Reshaping a minibinder for a DUF6508 protein

The surface this binder covers is a stretch of helices and adjoining loops, where aromatic and aliphatic side chains lie among charged ones. It belongs to a DUF6508 domain-containing protein from Phascolarctobacterium succinatutens.

Target sequence: TFVSYSIAVNNLADDIYKFAKESNEIVPSKYAEILQANGIEWGYDSMMKADASELDAQCILALLIASLRAERFCDGVLLGFIKNGAVTRWLKRLQELDEA

Starting minibinder, 93 residues: SESFWERLEEQVEELAEEFGFEEVEPDDPDERLVQRLFMFHFMGEGSPDSFGLSPEVLERIRAIAQRFLREAPEGSGREEMLREVLRVVAEAQ

Predicted starting complex, target first:
């Protein structure tokens, strides 16, 4: 069954926010402060270039939440991070940390 | 669990495979123009050539962004986005 882009984004966002809530790793509203503390500027270039292998679960969740919130401002931002591989790298790192 | 991470992987693959940037653009031409500049400048997507950033287009973007800014909730992320768009337009001229 075909789903719209907005539904697909919401499905992904729901899972990420649920994980964030259950893990207690992050207060979602604090994502910008967490990125700043890790030397990551809010923006495509800085976030894409961040080395996920060096980041903890809190910071990875901040990257994910930042991209989800940016999508609410501008259609296609999350898709950009998906197509360039950033979201995949972030999720694989988060999985690694969750399973450690 | 493994099923959770498998589901996330499938969702990301679906988004990557099923959608292109043209398919996700807003229907409103004014919103589309403003969002394309934002996508290009702050999100790194697209190219300057794809927008046709002539002085006339930049002035149109400025007028649209100013109008949207008057409607944006104070302190919102939309206000922040619109102010950044206006800064970019000013610097490009």
């Amino acid at each position: 069954t075909f789903v719209s882009y907005s539904i697909a984004v919401n499905n992904l966002a729901d899972d990420i926010y649920k994980f964030a809530k259950e893990s207690n790793e992050i207060v979602p509203s604090k994502y910008a402060e967490i990125l700043q503390a890790n030397g990551i500027e809010w923006g495509y270039d800085s976030m894409m270039k961040a080395d996920a292998s060096e980041l903890d679960a809190q910071c990875i969740l901040a990257l994910l939440i930042a991209s989800l919130r940016a999508e609410r401002f501008c259609d296609g931002v999350l898709l950009g991070f998906i197509k360039n591989g950033a979201v995949t790298r972030w999720l694989k790192r988060l999985q690694e940390l969750d399973e450690a | 669990s493994e099923s959770f991470w498998e589901r996330l992987e499938e969702q990301v693959e679906e988004l990557a495979e099923e959608f292109g940037f043209e398919e996700v653009e807003p229907d409103d031409p004014d919103e589309r123009l403003v969002q394309r500049l934002f996508m290009f400048h702050f999100m790194g997507e697209g190219s300057p050539d794809s927008f046709g950033l002539s002085p006339e287009v930049l002035e149109r973007i400025r007028a649209i962004a100013q109008r949207f800014l008057r409607e944006a909730p104070e302190g919102s992320g939309r206000e922040e986005m619109l102010r950044e768009v206006l800064r970019v337009v000013a610097e490009a001229q």

All structures here are computed models, and the outcomes drawn from them are predictions, not measurements. Each design is made from and compared with the reference, the top-ranked binder up to that point. Mutations always refer to the binder.

1. What follows from E45T, at a loop glutamate with no lasting contact with the target? Prediction: The design ranks better and becomes the reference. The threonine also stays clear of the target, so contacts do not explain the gain.

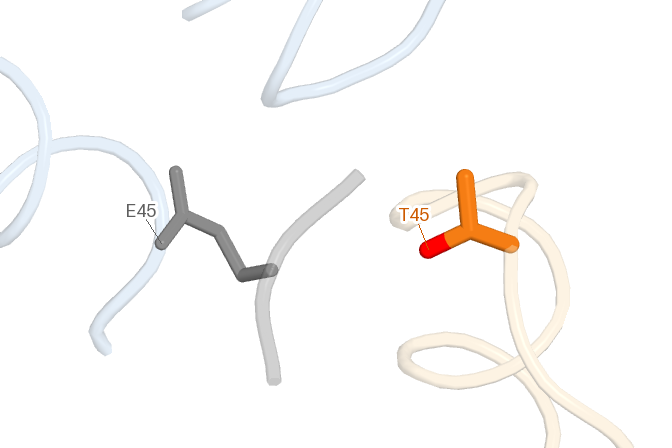
E45T, with the old side chain in gray overlaid on the new in orange; target residues, otherwise blue, are too distant to appear. Only one of the repeated predictions is pictured each time, with dashes for its possible hydrogen bonds; a bond that most other predictions lack is treated as absent in the text.

2. In helix 4, binder M81 rests against target F73. What does M81G do? Prediction: It is computed to be unfavorable. Glycine only grazes the ring, which suggests that the methionine provides useful nonpolar cover.

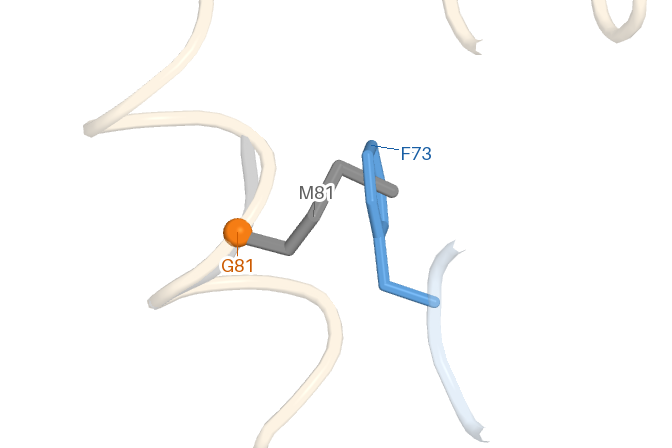
M81G beside target F73, with the old binder overlaid on the new pose.

3. How do F4I, E9L, F19Y and G77T fare together? In helix 1, binder F4 touches target D15 and F19, while E9 has no regular partner. In the binder's loops, F19 lies against target S4, Y5 and L79, with a backbone hydrogen bond to K83, and G77 skims target R72 and F73. Prediction: The calculation favors the set, and all four enter the reference. Binder I4 makes little contact, but L9 reaches target L91 and K92. The tyrosine adds target A8 and a hydrogen bond to the V3 backbone, and the threonine settles against target R72 and F73, hydrogen-bonding to the arginine. Any of these could help; this design cannot separate them.

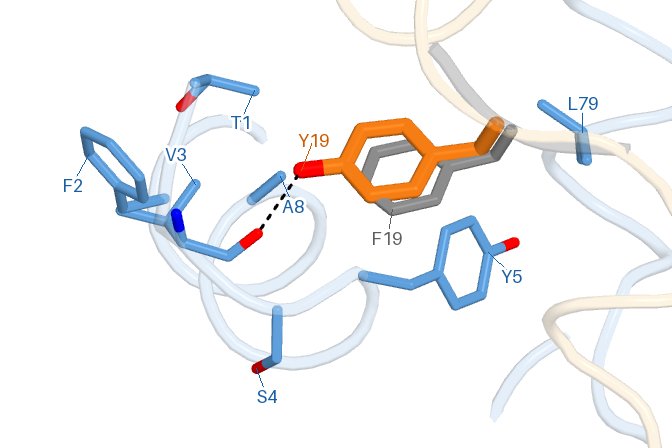
F19Y among target V3, S4, Y5, A8 and L79.

4. Binder Y19 now engages target V3, S4, Y5, A8, L79 and K83. What comes of Y19I? Prediction: The design ranks worse. Isoleucine retains only target L79 and the backbone bond to K83, probably because it lacks the ring's reach toward the start of the target chain.

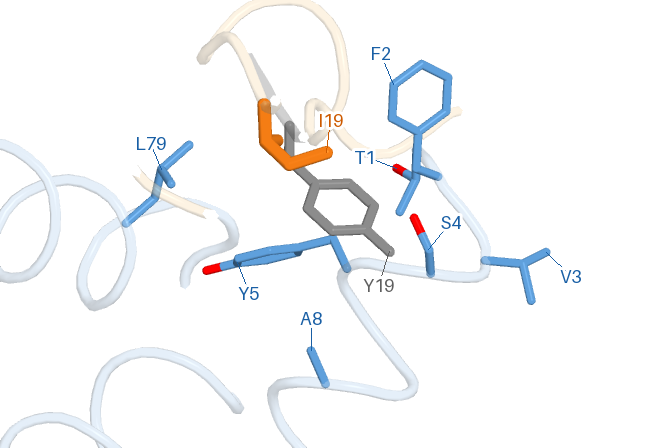
Y19I with target V3, S4, Y5, A8 and L79.

5. What about L15W, E18S, F42L and M81F? In helix 1, binder L15 sits against target Y5, A8 and I82, and binder E18 is unengaged. Binder F42, in helix 2, contacts target W42, G43, Y44, A70, V77 and F81, and binder M81 meets target F73. Prediction: The combination is predicted to destabilize the complex greatly. The tryptophan trades target Y5 for L12, the serine stays free, and the new phenylalanine hardly meets target F73. Binder L42 keeps only target V77, and a backbone bond to target Y44 disappears. Emptying that aromatic patch is a plausible cause, though no mutation is isolated.

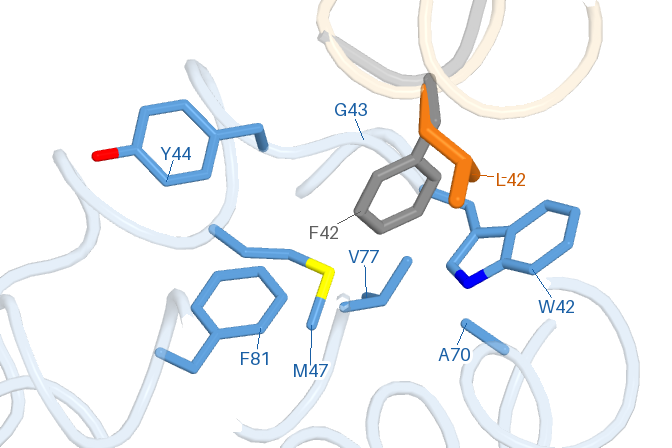
F42L amid target W42, G43, Y44, A70, V77 and F81.

6. How does Y19L compare, replacing the ring that lies along target S4, Y5, A8 and L79? Prediction: It is strongly disfavored by the calculation. Leucine merely brushes target V3, and even the backbone bond to K83 goes. As with isoleucine, hydrophobicity alone seems a poor substitute for a broad ring with a hydrogen-bonding tip.

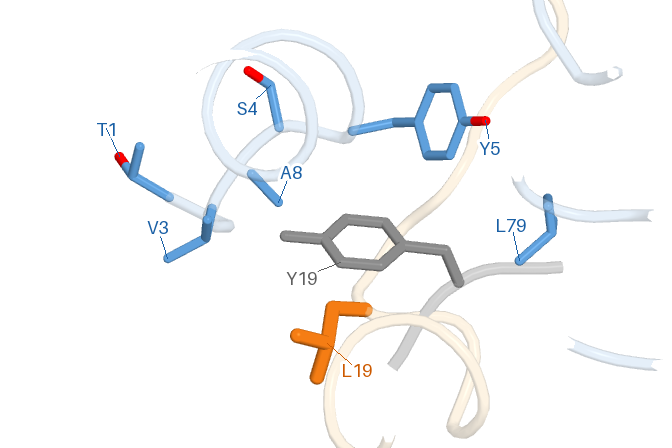
Y19L near target V3, S4, Y5, A8 and L79.

7. What happens with L15Y alone, where leucine meets target Y5, A8 and I82? Prediction: The design ranks far worse. Its modelled placement is too uncertain for contacts to be read, so crowding by the larger ring is only a guess.

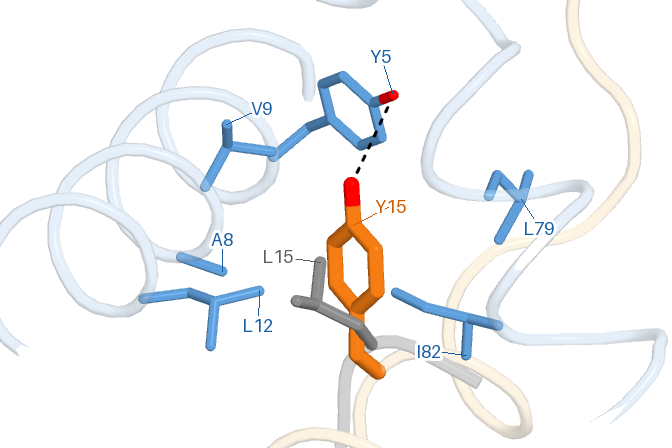
L15Y with target Y5, A8, V9, L12, L79 and I82.

8. Binder F21, in a loop, covers target L79, G80 and K83. What is the effect of F21Q? Prediction: It is predicted to be tolerated, ranking about level, and the reference keeps F21. Glutamine holds on to target L79 and hydrogen-bonds to the G76 backbone, which may offset the lost ring.

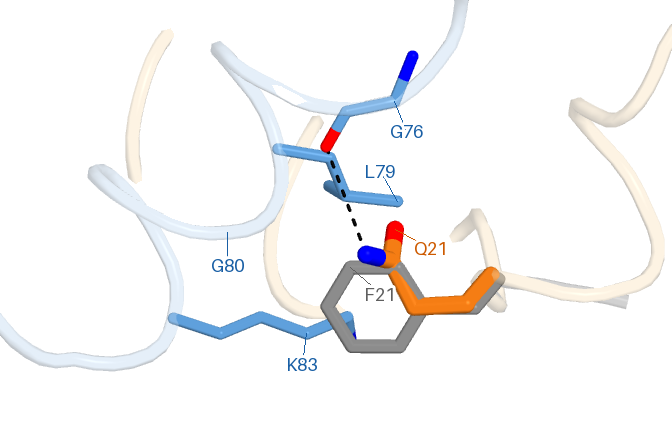
F21Q beside target G76, L79, G80 and K83.

9. Where do E18H, G20I, V24R and Q35R lead? Binder E18 has no partner, loop G20 lightly touches target L79, and loop V24 leans on target Y5 and L79. Binder Q35, in helix 2, contacts target C74 and hydrogen-bonds to D75. Prediction: Together they are computed to be highly unfavorable. Histidine finds target F2, but isoleucine finds nothing, binder R24 scarcely reaches target D75, and binder R35 keeps only target C74. Lost packing and hydrogen bonds may both matter, and neither arginine forms a salt bridge with the nearby aspartate.

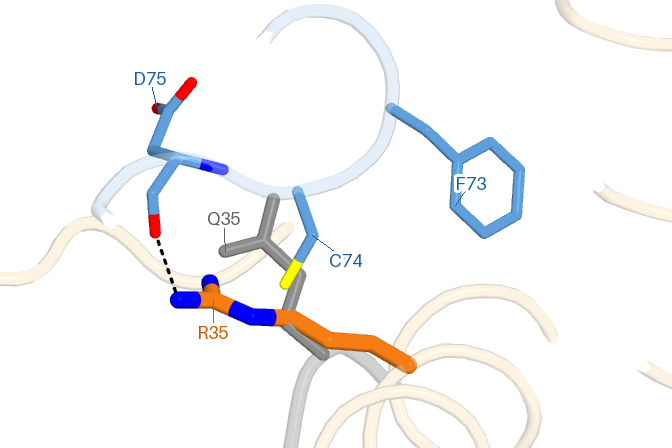
Q35R next to target F73, C74 and D75.

10. And G20L, at the glycine that skims target L79? Prediction: The calculation disfavors it. Leucine makes the same faint contact, while binder F42 loses its backbone bond to target Y44. Glycine may permit a loop shape that larger residues strain.

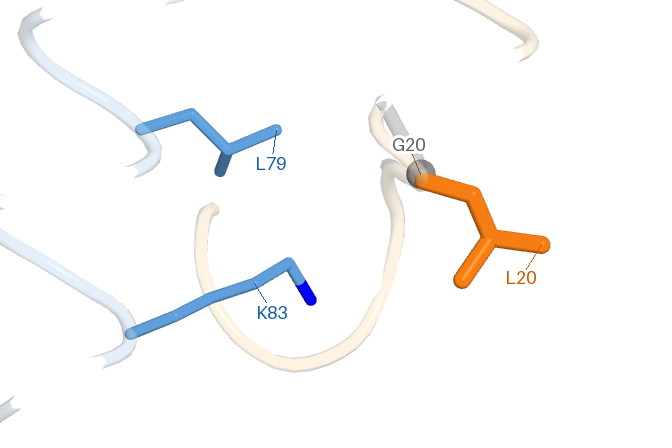
G20L near target L79 and K83.

11. What does V24F bring, where valine contacts target Y5 and L79? Prediction: It is predicted to be very damaging. The ring keeps both partners and adds target D75 and G76, but binder Q35 loses its bond to the target D75 backbone. The extra bulk may unsettle its neighbors, so more contact need not mean a better fit.

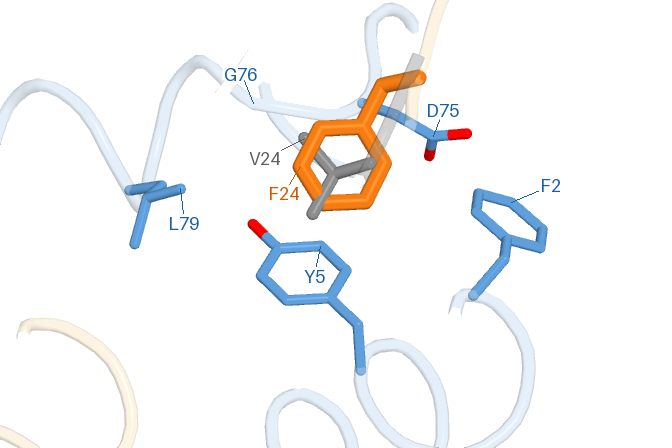
V24F among target Y5, D75, G76 and L79.

12. Binder E80, in helix 4, forms a salt bridge with target R69. How does E80D fare? Prediction: It is predicted to be advantageous and joins the reference. The shorter aspartate gives up the bridge, so its own contacts offer no explanation. Small adjustments elsewhere might: binder L9, M39 and M43 pick up target T88, G76 and G80, respectively, although other contacts lapse.

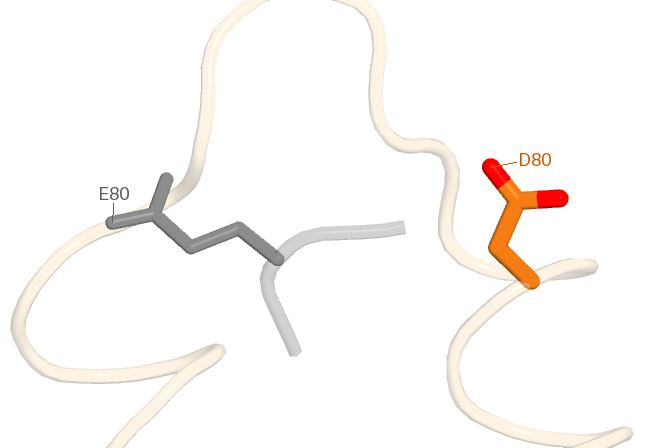
E80D, old binder overlaid on the new pose, with no target residue near enough to draw.

13. What results from M39R, D49S, F68W and V88A? Binder M39 in helix 2 touches target C74 and G76, and binder F68 in helix 3 touches target F73. Binder D49, in a loop, and V88, in helix 4, have no target partners. Prediction: The design ranks far below the reference. Arginine only grazes target D75, tryptophan leaves target F73, and the other two remain unengaged. The lost nonpolar contacts are likely contributors, but the blame cannot be divided.

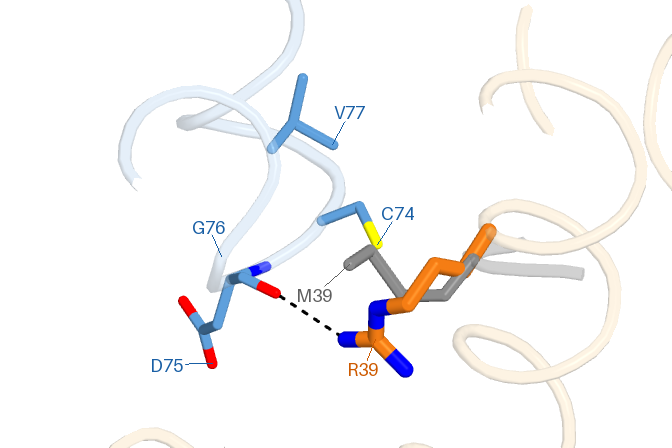
M39R with target C74, D75, G76 and V77.

14. With binder D80 in place, what does L15Y do at the contact with target Y5, A8 and I82? Prediction: It is computed to be very unfavorable. Tyrosine keeps those partners, hydrogen-bonds to target Y5 and adds V9, L78 and L79. However, the binder moves, losing hydrogen bonds from its A16 to target K83 and its Y19 to target V3. The ring apparently fits only by displacing the surrounding interface.

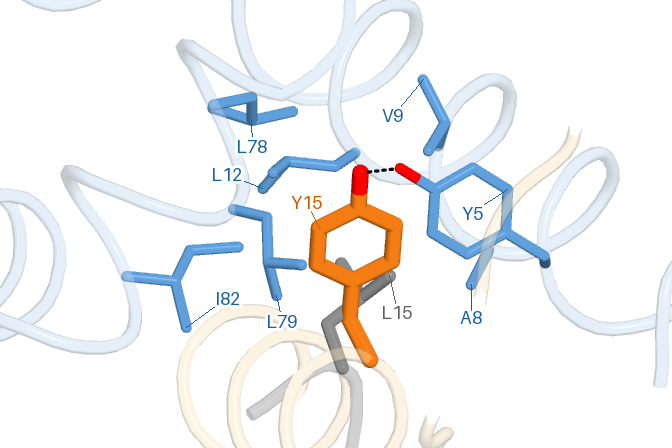
L15Y among target Y5, A8, V9, L78, L79 and I82.

15. How about L15K, at the same leucine facing target Y5, A8 and I82? Prediction: The calculation heavily disfavors it. Lysine holds no lasting contact, and binder Q11 and V12 lose target L12. A charged tip is probably costly to bury in this nonpolar site.

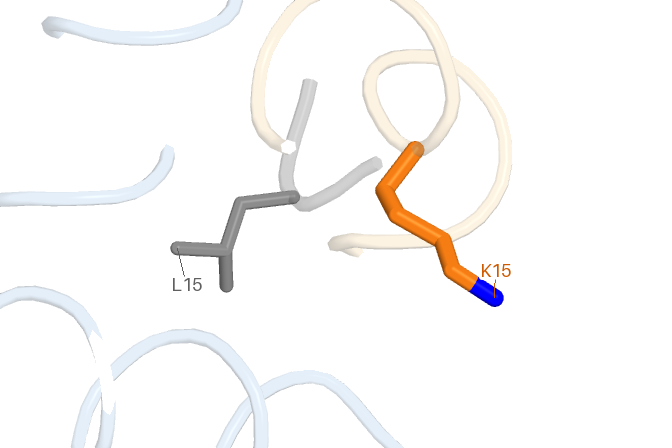
L15K, old binder overlaid on the new pose, with no target residue within drawing range.

16. Binder L9 lies against target T88, L91 and K92. What happens when L9E restores the starting residue? Prediction: The mutation is predicted to destabilize the complex severely. Glutamate engages none of them, not even the lysine, and the binder shifts position. This isolates one mutation from design 3 and suggests that leucine's nonpolar contact helps seat helix 1.

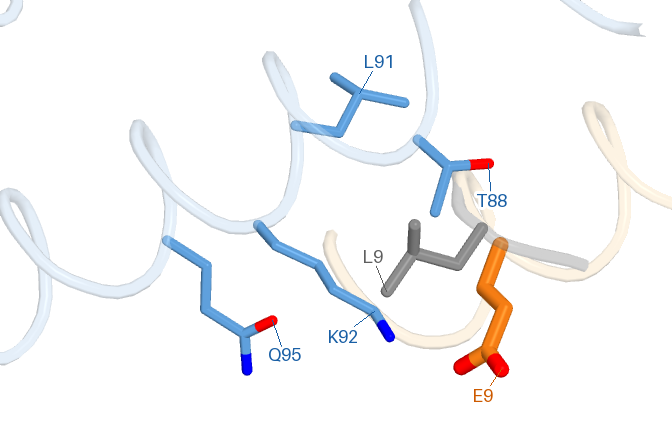
L9E beside target T88, L91, K92 and Q95.

Design 12 is the best overall. It carries F4I, E9L, F19Y, E45T, G77T and E80D, ranks far better than the starting binder, and has a confidently modelled interface.

Final sequence: SESIWERLLEQVEELAEEYGFEEVEPDDPDERLVQRLFMFHFMGTGSPDSFGLSPEVLERIRAIAQRFLREAPEGSTREDMLREVLRVVAEAQ

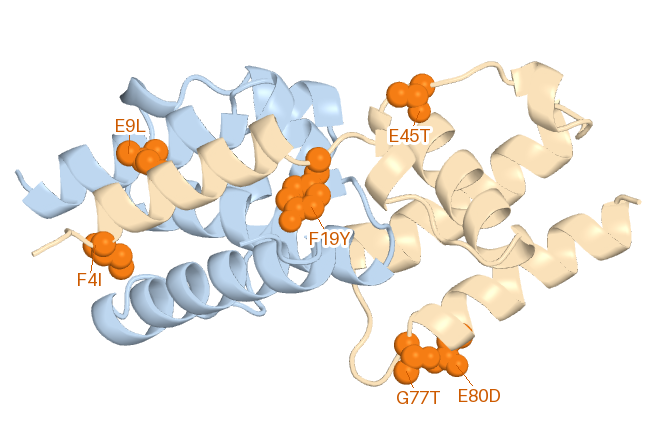
The final complex, with the target pale blue, the binder pale orange and the side chains changed from the start as orange spheres.

For this target, the predictions favor a first helix with nonpolar side chains of moderate size: leucine at binder position 9 against target T88, L91 and K92, and leucine at 15 against target Y5, A8 and I82. In the binder's following loop, they prefer tyrosine over aliphatic residues at 19, glycine at 20 and a compact valine at 24, while 21 accepts phenylalanine or glutamine. Methionine suits position 81, beside target F73.

Binder Q35, M39, F42 and F68 also appear worth keeping, although that evidence comes from combined mutations. Binder W5 and R7, bonded to target D98 and D15, support the modelled interface but are untested. The calculations argue against bulky rings at 15 or 24, glutamate at 9 and lysine at 15, and they favor a well-seated binder over added contacts at any single position.